# A nanobody against an Azospirillum response regulator

Let's begin with an aspartate. It sits in a surface loop of our target, a response regulator from Azospirillum, and carries a negative charge right beside an oily isoleucine and a proline.

Here is the target, possibly one domain of the full protein: MQIMIVEDDAVAALSFETILRFHGHEIIGPFSCPSDVFKALQGGIPDLVLMNIDLKGNASGLDCARVLFKRYGIPVVFISGDADKAQLGRDVALGYMPKPMSENTMLSGMHAIEELMQGRTPKHIPAGLEVFQHP

And here is the starting binder, a nanobody of 114 residues: QVQLVETGGGLVQPGGSLRLSCTASGFTSSSTNRTWYRQAPGKQRELVAVILKSGAWSNYTDSVRGRFTISRDNTKNMVYLQMNSLKPEDTAVYYCNVLGSDSWGQGTQVTVSS

The two are predicted to dock like this:
């Protein structure tokens, strides 16, 4: 998958990028701010955005996710240490993965998301991933 | 270039129903998500619904949640929007799209009036 990463913690961003690239994903970014995200979209639309909810300064991962959904319909998965904040974006997001998470938990969650995106039913949703349903 | 054809619009009374259909052609196989947008006169185009390739996940803008249903038939390369309990504020030109493409069809007019 082409995965865009939005994360302003440089250590976390590098870790996510390294793990996902090693396992065959193409990474766009990482980006630390929403303006770089929207500039990058001119070059192509990712399959998925991994979004840190708590970006530095006045930037908001929730606000960015709302624009990505409302303008582009791009699936967003939040990464956050604050599950209550992730639920505030439930109306626009595909799901949520908590911080901190192990490499195995990230890979299991990404595999389930990839199954959903490729038209297959995931056999198991791992404990680290919550998929937001919108009947 | 992606070619998009929307059909199924029309004039309906409040509380009525319509089913919109969308075909897409000339696109690359890279698109997995299908969308419906709408644009009312004097307003910006807004997302209405999105559905993943699998159909296992979909989402809606708040104003239509519970009233509209997006679905797909991959054997026919078709996407549908079932619109129930229509309200005058649903009056708009409805467009389908593929993964946020900047290419748009002519759309299909939906008019909800007494």

Every structure and binding effect we discuss, however believable, is computed and has not been measured. Numbering runs sequentially along each chain, with no antibody scheme. Replacements are always in the binder, and each design is built on the current lead and compared with it. At first that is the starting nanobody, which the modelling cannot place reliably on the target.

## L99Y + G100L

We first enlarge two neighbours in CDR3, L99 and G100, neither of which has a known partner. The design is predicted to bind more weakly. Its position remains uncertain, so contacts cannot tell us why.

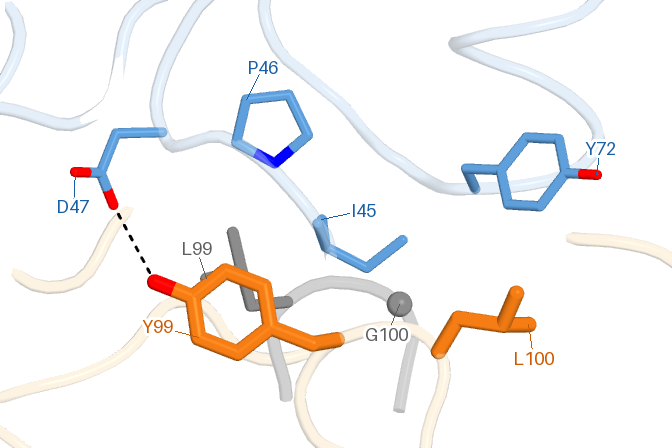
L99Y + G100L near target I45, P46, D47 and Y72, with old side chains in gray, new ones in orange and target residues in blue. Dashes in these pictures mark polar contacts in a single prediction; the discussion ignores those that don't recur across predictions.

## W57Y

In CDR2, W57, also without defined contacts, becomes a smaller aromatic residue. The modelled interaction gets weaker. Tyrosine offers less ring surface than tryptophan, but with neither version reliably placed, that explanation is a guess.

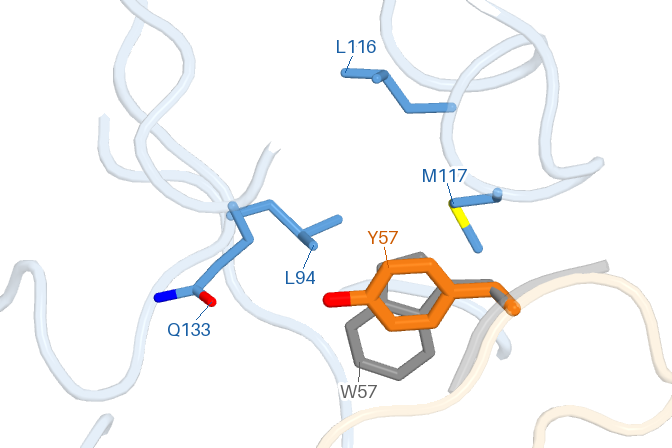
W57Y near target L94, L116, M117 and Q133, with the old binder laid onto the new pose.

## S54L + N59P

Two polar CDR2 residues with no established partners give way to leucine and proline. The result is a predicted loss. Both side chains give up hydrogen bonding, and proline constrains the backbone, but there is no trustworthy complex in which to judge either effect.

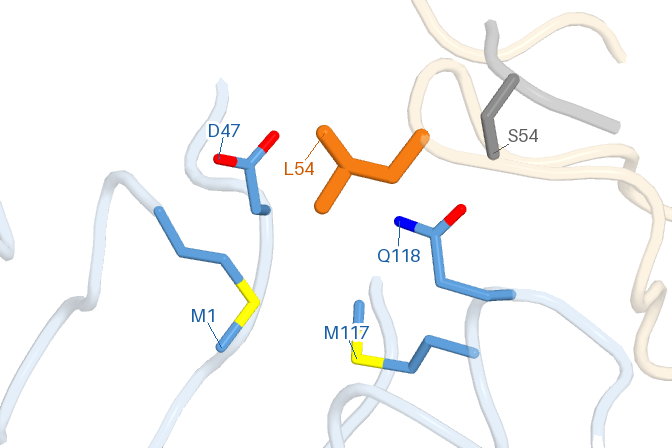
S54L near target M1, D47, M117 and Q118, with the old binder laid onto the new pose.

## W57K + S58L

Still working without known contacts, we put a positive charge at 57 and a hydrophobic side chain at 58, both in CDR2. The modelled interface deteriorates. The binding geometry stays unresolved, and we keep the starting sequence.

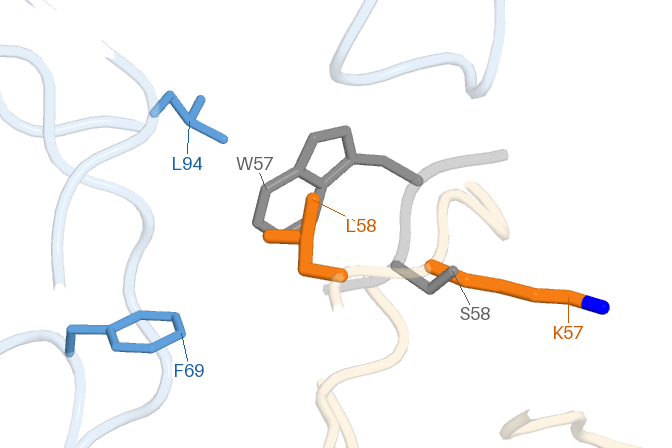
W57K + S58L near target F69 and L94, with the old binder laid onto the new pose.

## T32S + L52I

Next, T32 in CDR1 loses a methyl group, and L52 in CDR2 becomes its isomer. Neither has an assigned partner. This design is predicted to bind more tightly and becomes the current lead.

Now we have a credible complex. The binder's I52 rests against target L116 and M117, while its S32 makes no consistent contact. Isoleucine's branched shape may suit those hydrophobic helix residues, though we cannot divide the credit between the replacements.

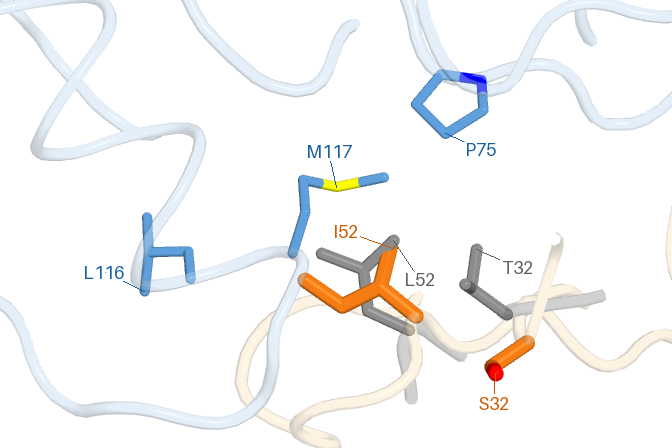
T32S + L52I with target P75, L116 and M117.

## N59E

The binder's N59, in CDR2, lies against target F69 and hydrogen-bonds to the backbone of target D91. We make it glutamate. The predicted loss is large, and the complex is no longer well defined. Asparagine can donate a hydrogen bond to a backbone carbonyl, whereas charged glutamate cannot. It may also be repelled by D91.

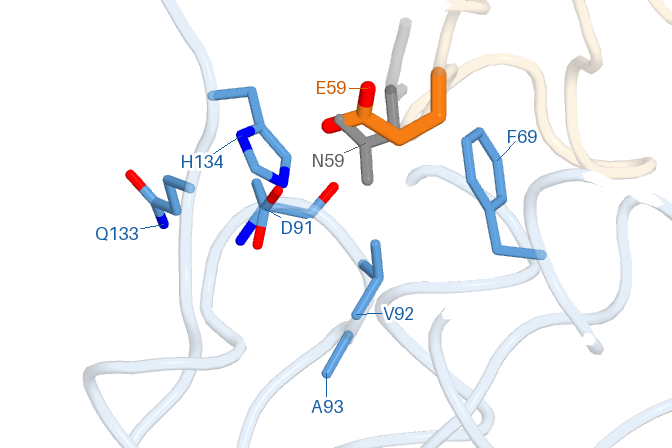
N59E with target F69, D91, V92, A93, Q133 and H134.

## S54L + W57H

In the current lead, S54 hydrogen-bonds to the backbone of target L116 and touches G119, while W57 spreads over target P75, A93, L94 and Q133. With leucine and histidine there, the modelled interaction gets much weaker, and the nanobody has no dependable position. Losing the hydroxyl, shrinking the ring, or both could be responsible.

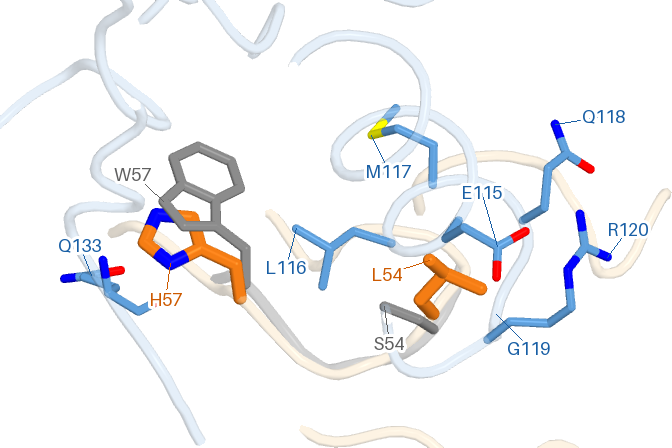
S54L + W57H near target L116, M117, G119 and Q133, with the variant laid onto the earlier design's pose.

## K53R

K53, in CDR2, leans on target Q118. Arginine keeps its positive charge. The design is predicted to bind far more weakly, with no convincing placement. Perhaps the broad guanidinium group fits poorly at this helix end, although that contact hardly explains so large an effect.

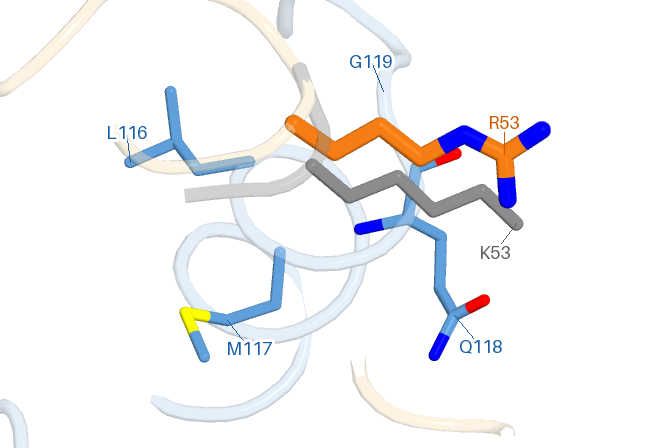
K53R with target L116, M117, Q118 and G119.

## N33Y

In CDR1, N33 only grazes target D47, P75 and M117. We exchange it for tyrosine. The modelled interface improves greatly, and this becomes the current lead.

Y33 lies against target D47, I74, P75 and M117 and hydrogen-bonds to the backbone of P46. The ring probably fills space that asparagine leaves open, with its hydroxyl reaching a polar partner. The binder's S32 now hydrogen-bonds to target D47 and touches M117, and its S54 adds a backbone-to-backbone bond with target L116. These gains apparently outweigh losing a bond from binder R65 to the target's D91 backbone and a contact between binder L99 and target I74.

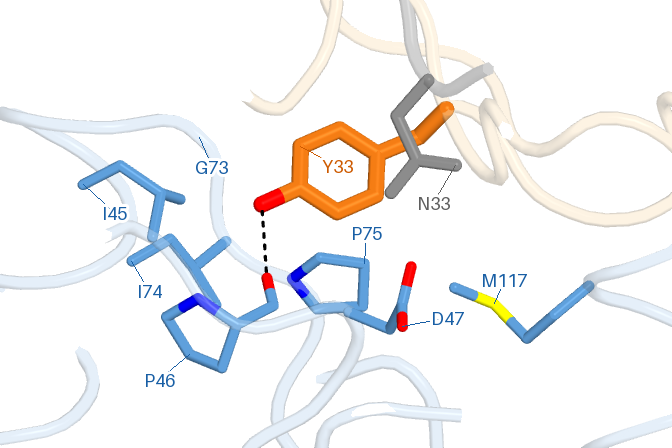
N33Y with target P46, D47, I74, P75 and M117.

## S32T + S54Y

S32 bonds to target D47 and touches M117. S54 holds target L116 through both backbone and side chain, and touches G119. We enlarge both serines, and the outcome is a large predicted loss.

T32 keeps the bond to D47, but Y54 gives up L116 and G119 and rests on target Q118. The binder's Y33 shifts its hydrogen bond from the target's P46 backbone to that of D47, and framework residue Y37 loses its bond to the backbone of target Y72. New contacts from binder A56 and W57 do not compensate. Crowding at 54 is plausible, but threonine may contribute too.

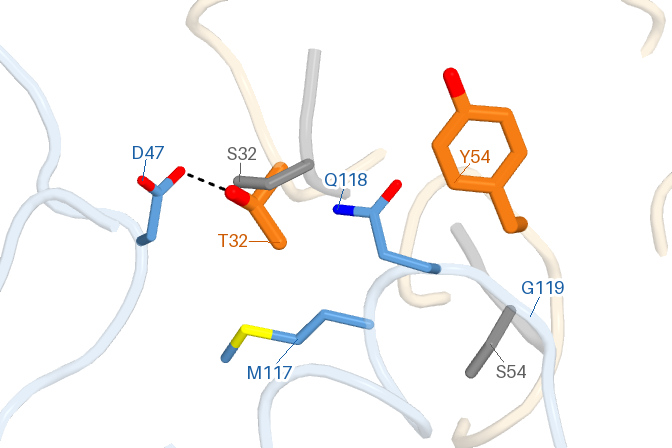
S32T + S54Y near target D47, M117, Q118 and G119, with the old binder laid onto the new pose.

## S31D

S31, in CDR1, has no lasting contact with the target. We give it a negative charge. The design is predicted to bind much more tightly, and we carry it forward as the current lead.

D31 has no stable partner either, but its neighbour S30 gains a hydrogen bond to target D47. The aspartate may favor a loop shape that presents S30 well. Its own contacts do not explain the gain.

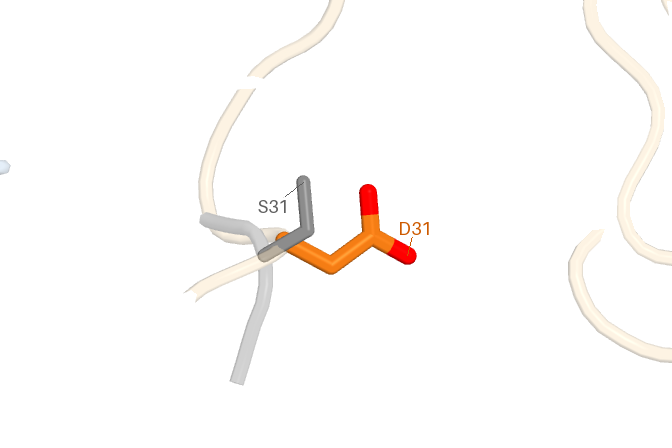
S31D, with no target residue close enough to be drawn.

## Y33H + L99F

Y33 bonds to the target's P46 backbone and covers D47, I74 and P75, while L99 in CDR3 touches target I45 and D47. With histidine at 33 and phenylalanine at 99, the modelled interface deteriorates sharply.

H33 bonds to the D47 backbone instead and touches target P75 and M117, while F99 meets target I45, G73 and I74. CDR2 picks up contacts, but binder S30 and S32 both lose their bonds to D47. Either replacement could be disturbing the fit of CDR1.

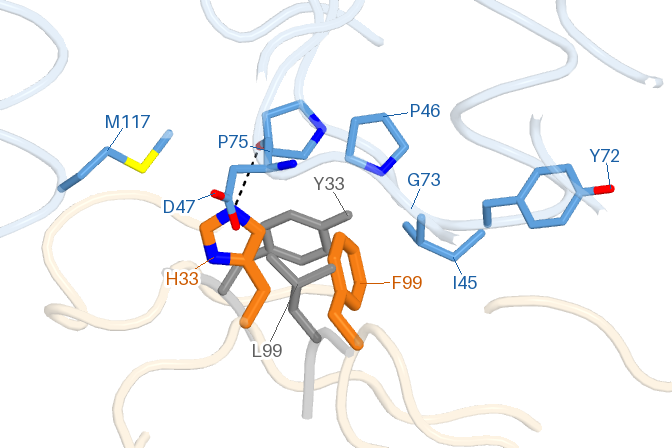
Y33H + L99F with target I45, P46, D47, G73, P75 and M117.

## Y33D

Now Y33 alone changes, with aspartate replacing the ring that covers target D47, I74 and P75. The modelled interaction becomes far weaker, and no reliable complex emerges. The likely cost is twofold: the ring's packing disappears, and a negative charge arrives beside the target's own D47.

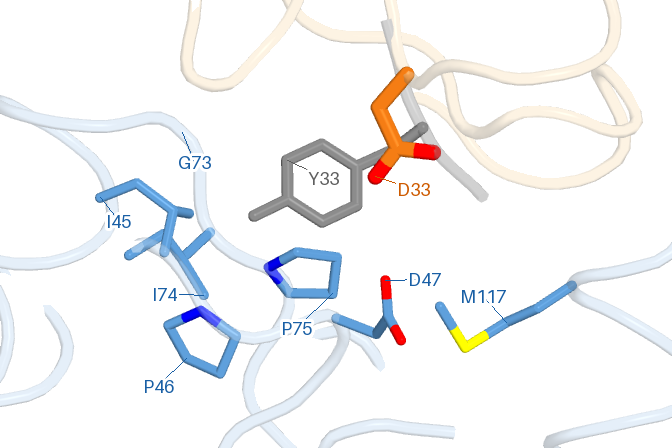
Y33D with target P46, D47, I74, P75 and M117.

## L99H

L99, resting on target I45 and D47, becomes histidine. Predicted binding is essentially unchanged, so the current lead stays. H99 hydrogen-bonds to the backbone of target I45, P46 and D47, and to the D47 side chain. Why no gain? Polar groups must shed water to make such bonds, and that cost, together with the lost leucine packing, may cancel the benefit.

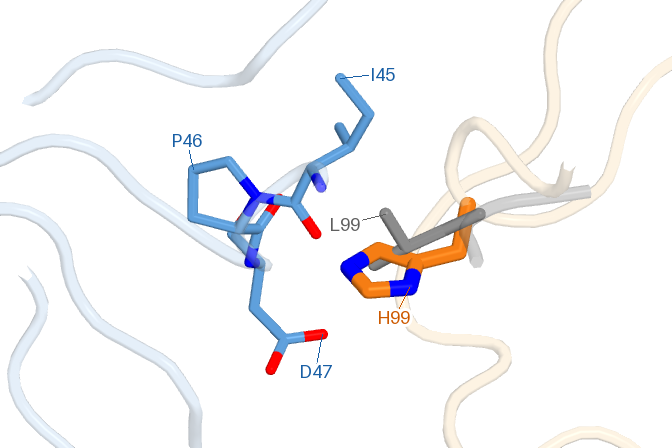
L99H with target I45, P46 and D47.

## Y33N + L99N

We put asparagine in place of both Y33, which spans target P46, D47, I74 and P75, and L99, beside target I45 and D47. This brings a large predicted loss.

N33 again only brushes the surface, while N99 touches target I45 and bonds to its backbone. Binder S30 and S32 lose their bonds to target D47, and added CDR2 contacts do not make up for it. Given what N33Y does alone, the missing ring is the likelier cause, though N99 is not isolated.

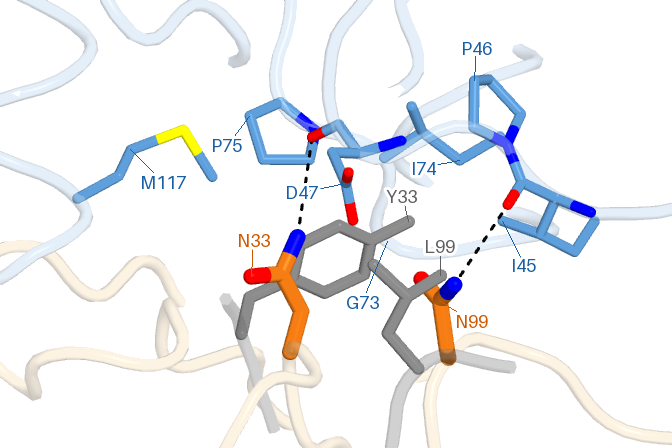
Y33N + L99N with target I45, P46, D47, I74, P75 and M117.

## K53R + S54A

K53 lies along target Q118 and G119, and S54 bonds to the target's L116 backbone. We substitute arginine and alanine. The design is predicted to bind much more weakly, and its placement becomes uncertain. K53R alone does the same on an earlier lead, so we cannot tell what removing the serine hydroxyl adds.

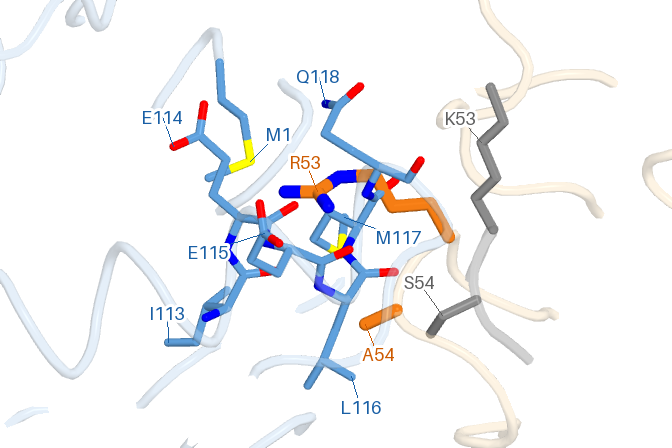
K53R + S54A near target E115, L116, M117 and Q118, with the variant laid onto the earlier design's pose.

## S31D + T32S + N33Y + L52I

The best design overall carries these four replacements. It has a well-defined modelled interface and is predicted to bind far more tightly than the start.

Its sequence is: QVQLVETGGGLVQPGGSLRLSCTASGFTSSDSYRTWYRQAPGKQRELVAVIIKSGAWSNYTDSVRGRFTISRDNTKNMVYLQMNSLKPEDTAVYYCNVLGSDSWGQGTQVTVSS

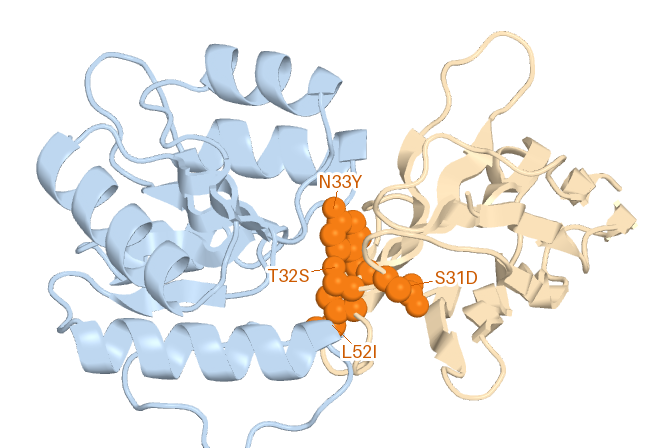
The whole final complex, with the target pale blue, the binder pale orange and side chains that differ from the start as orange spheres.

So what does this target want? Around its D47, the predictions favor small hydrogen-bond donors at binder positions 30 and 32, apparently helped by D31, and a tyrosine at 33 that covers target I74 and P75 while reaching the P46 backbone. Beside them, position 99 accepts leucine or histidine.

Along target L116 to G119, they favor hydrophobic I52, slender K53 and a small serine at 54 that bonds to the backbone. The binder's W57 supplies a broad ring over target P75, A93, L94 and H134, and its N59 a neutral amide for the target's D91 backbone. Binder L47 and V50 rest on target F69, and binder Y37 bonds to the target's Y72 backbone.

The predictions argue against negative charge at 33 or 59, arginine at 53 and smaller rings at 57. They also discourage bulk at 54, though that is only tested alongside other replacements. Throughout, they favor a close-fitting shape with well-placed hydrogen bonds over simply adding more bonds.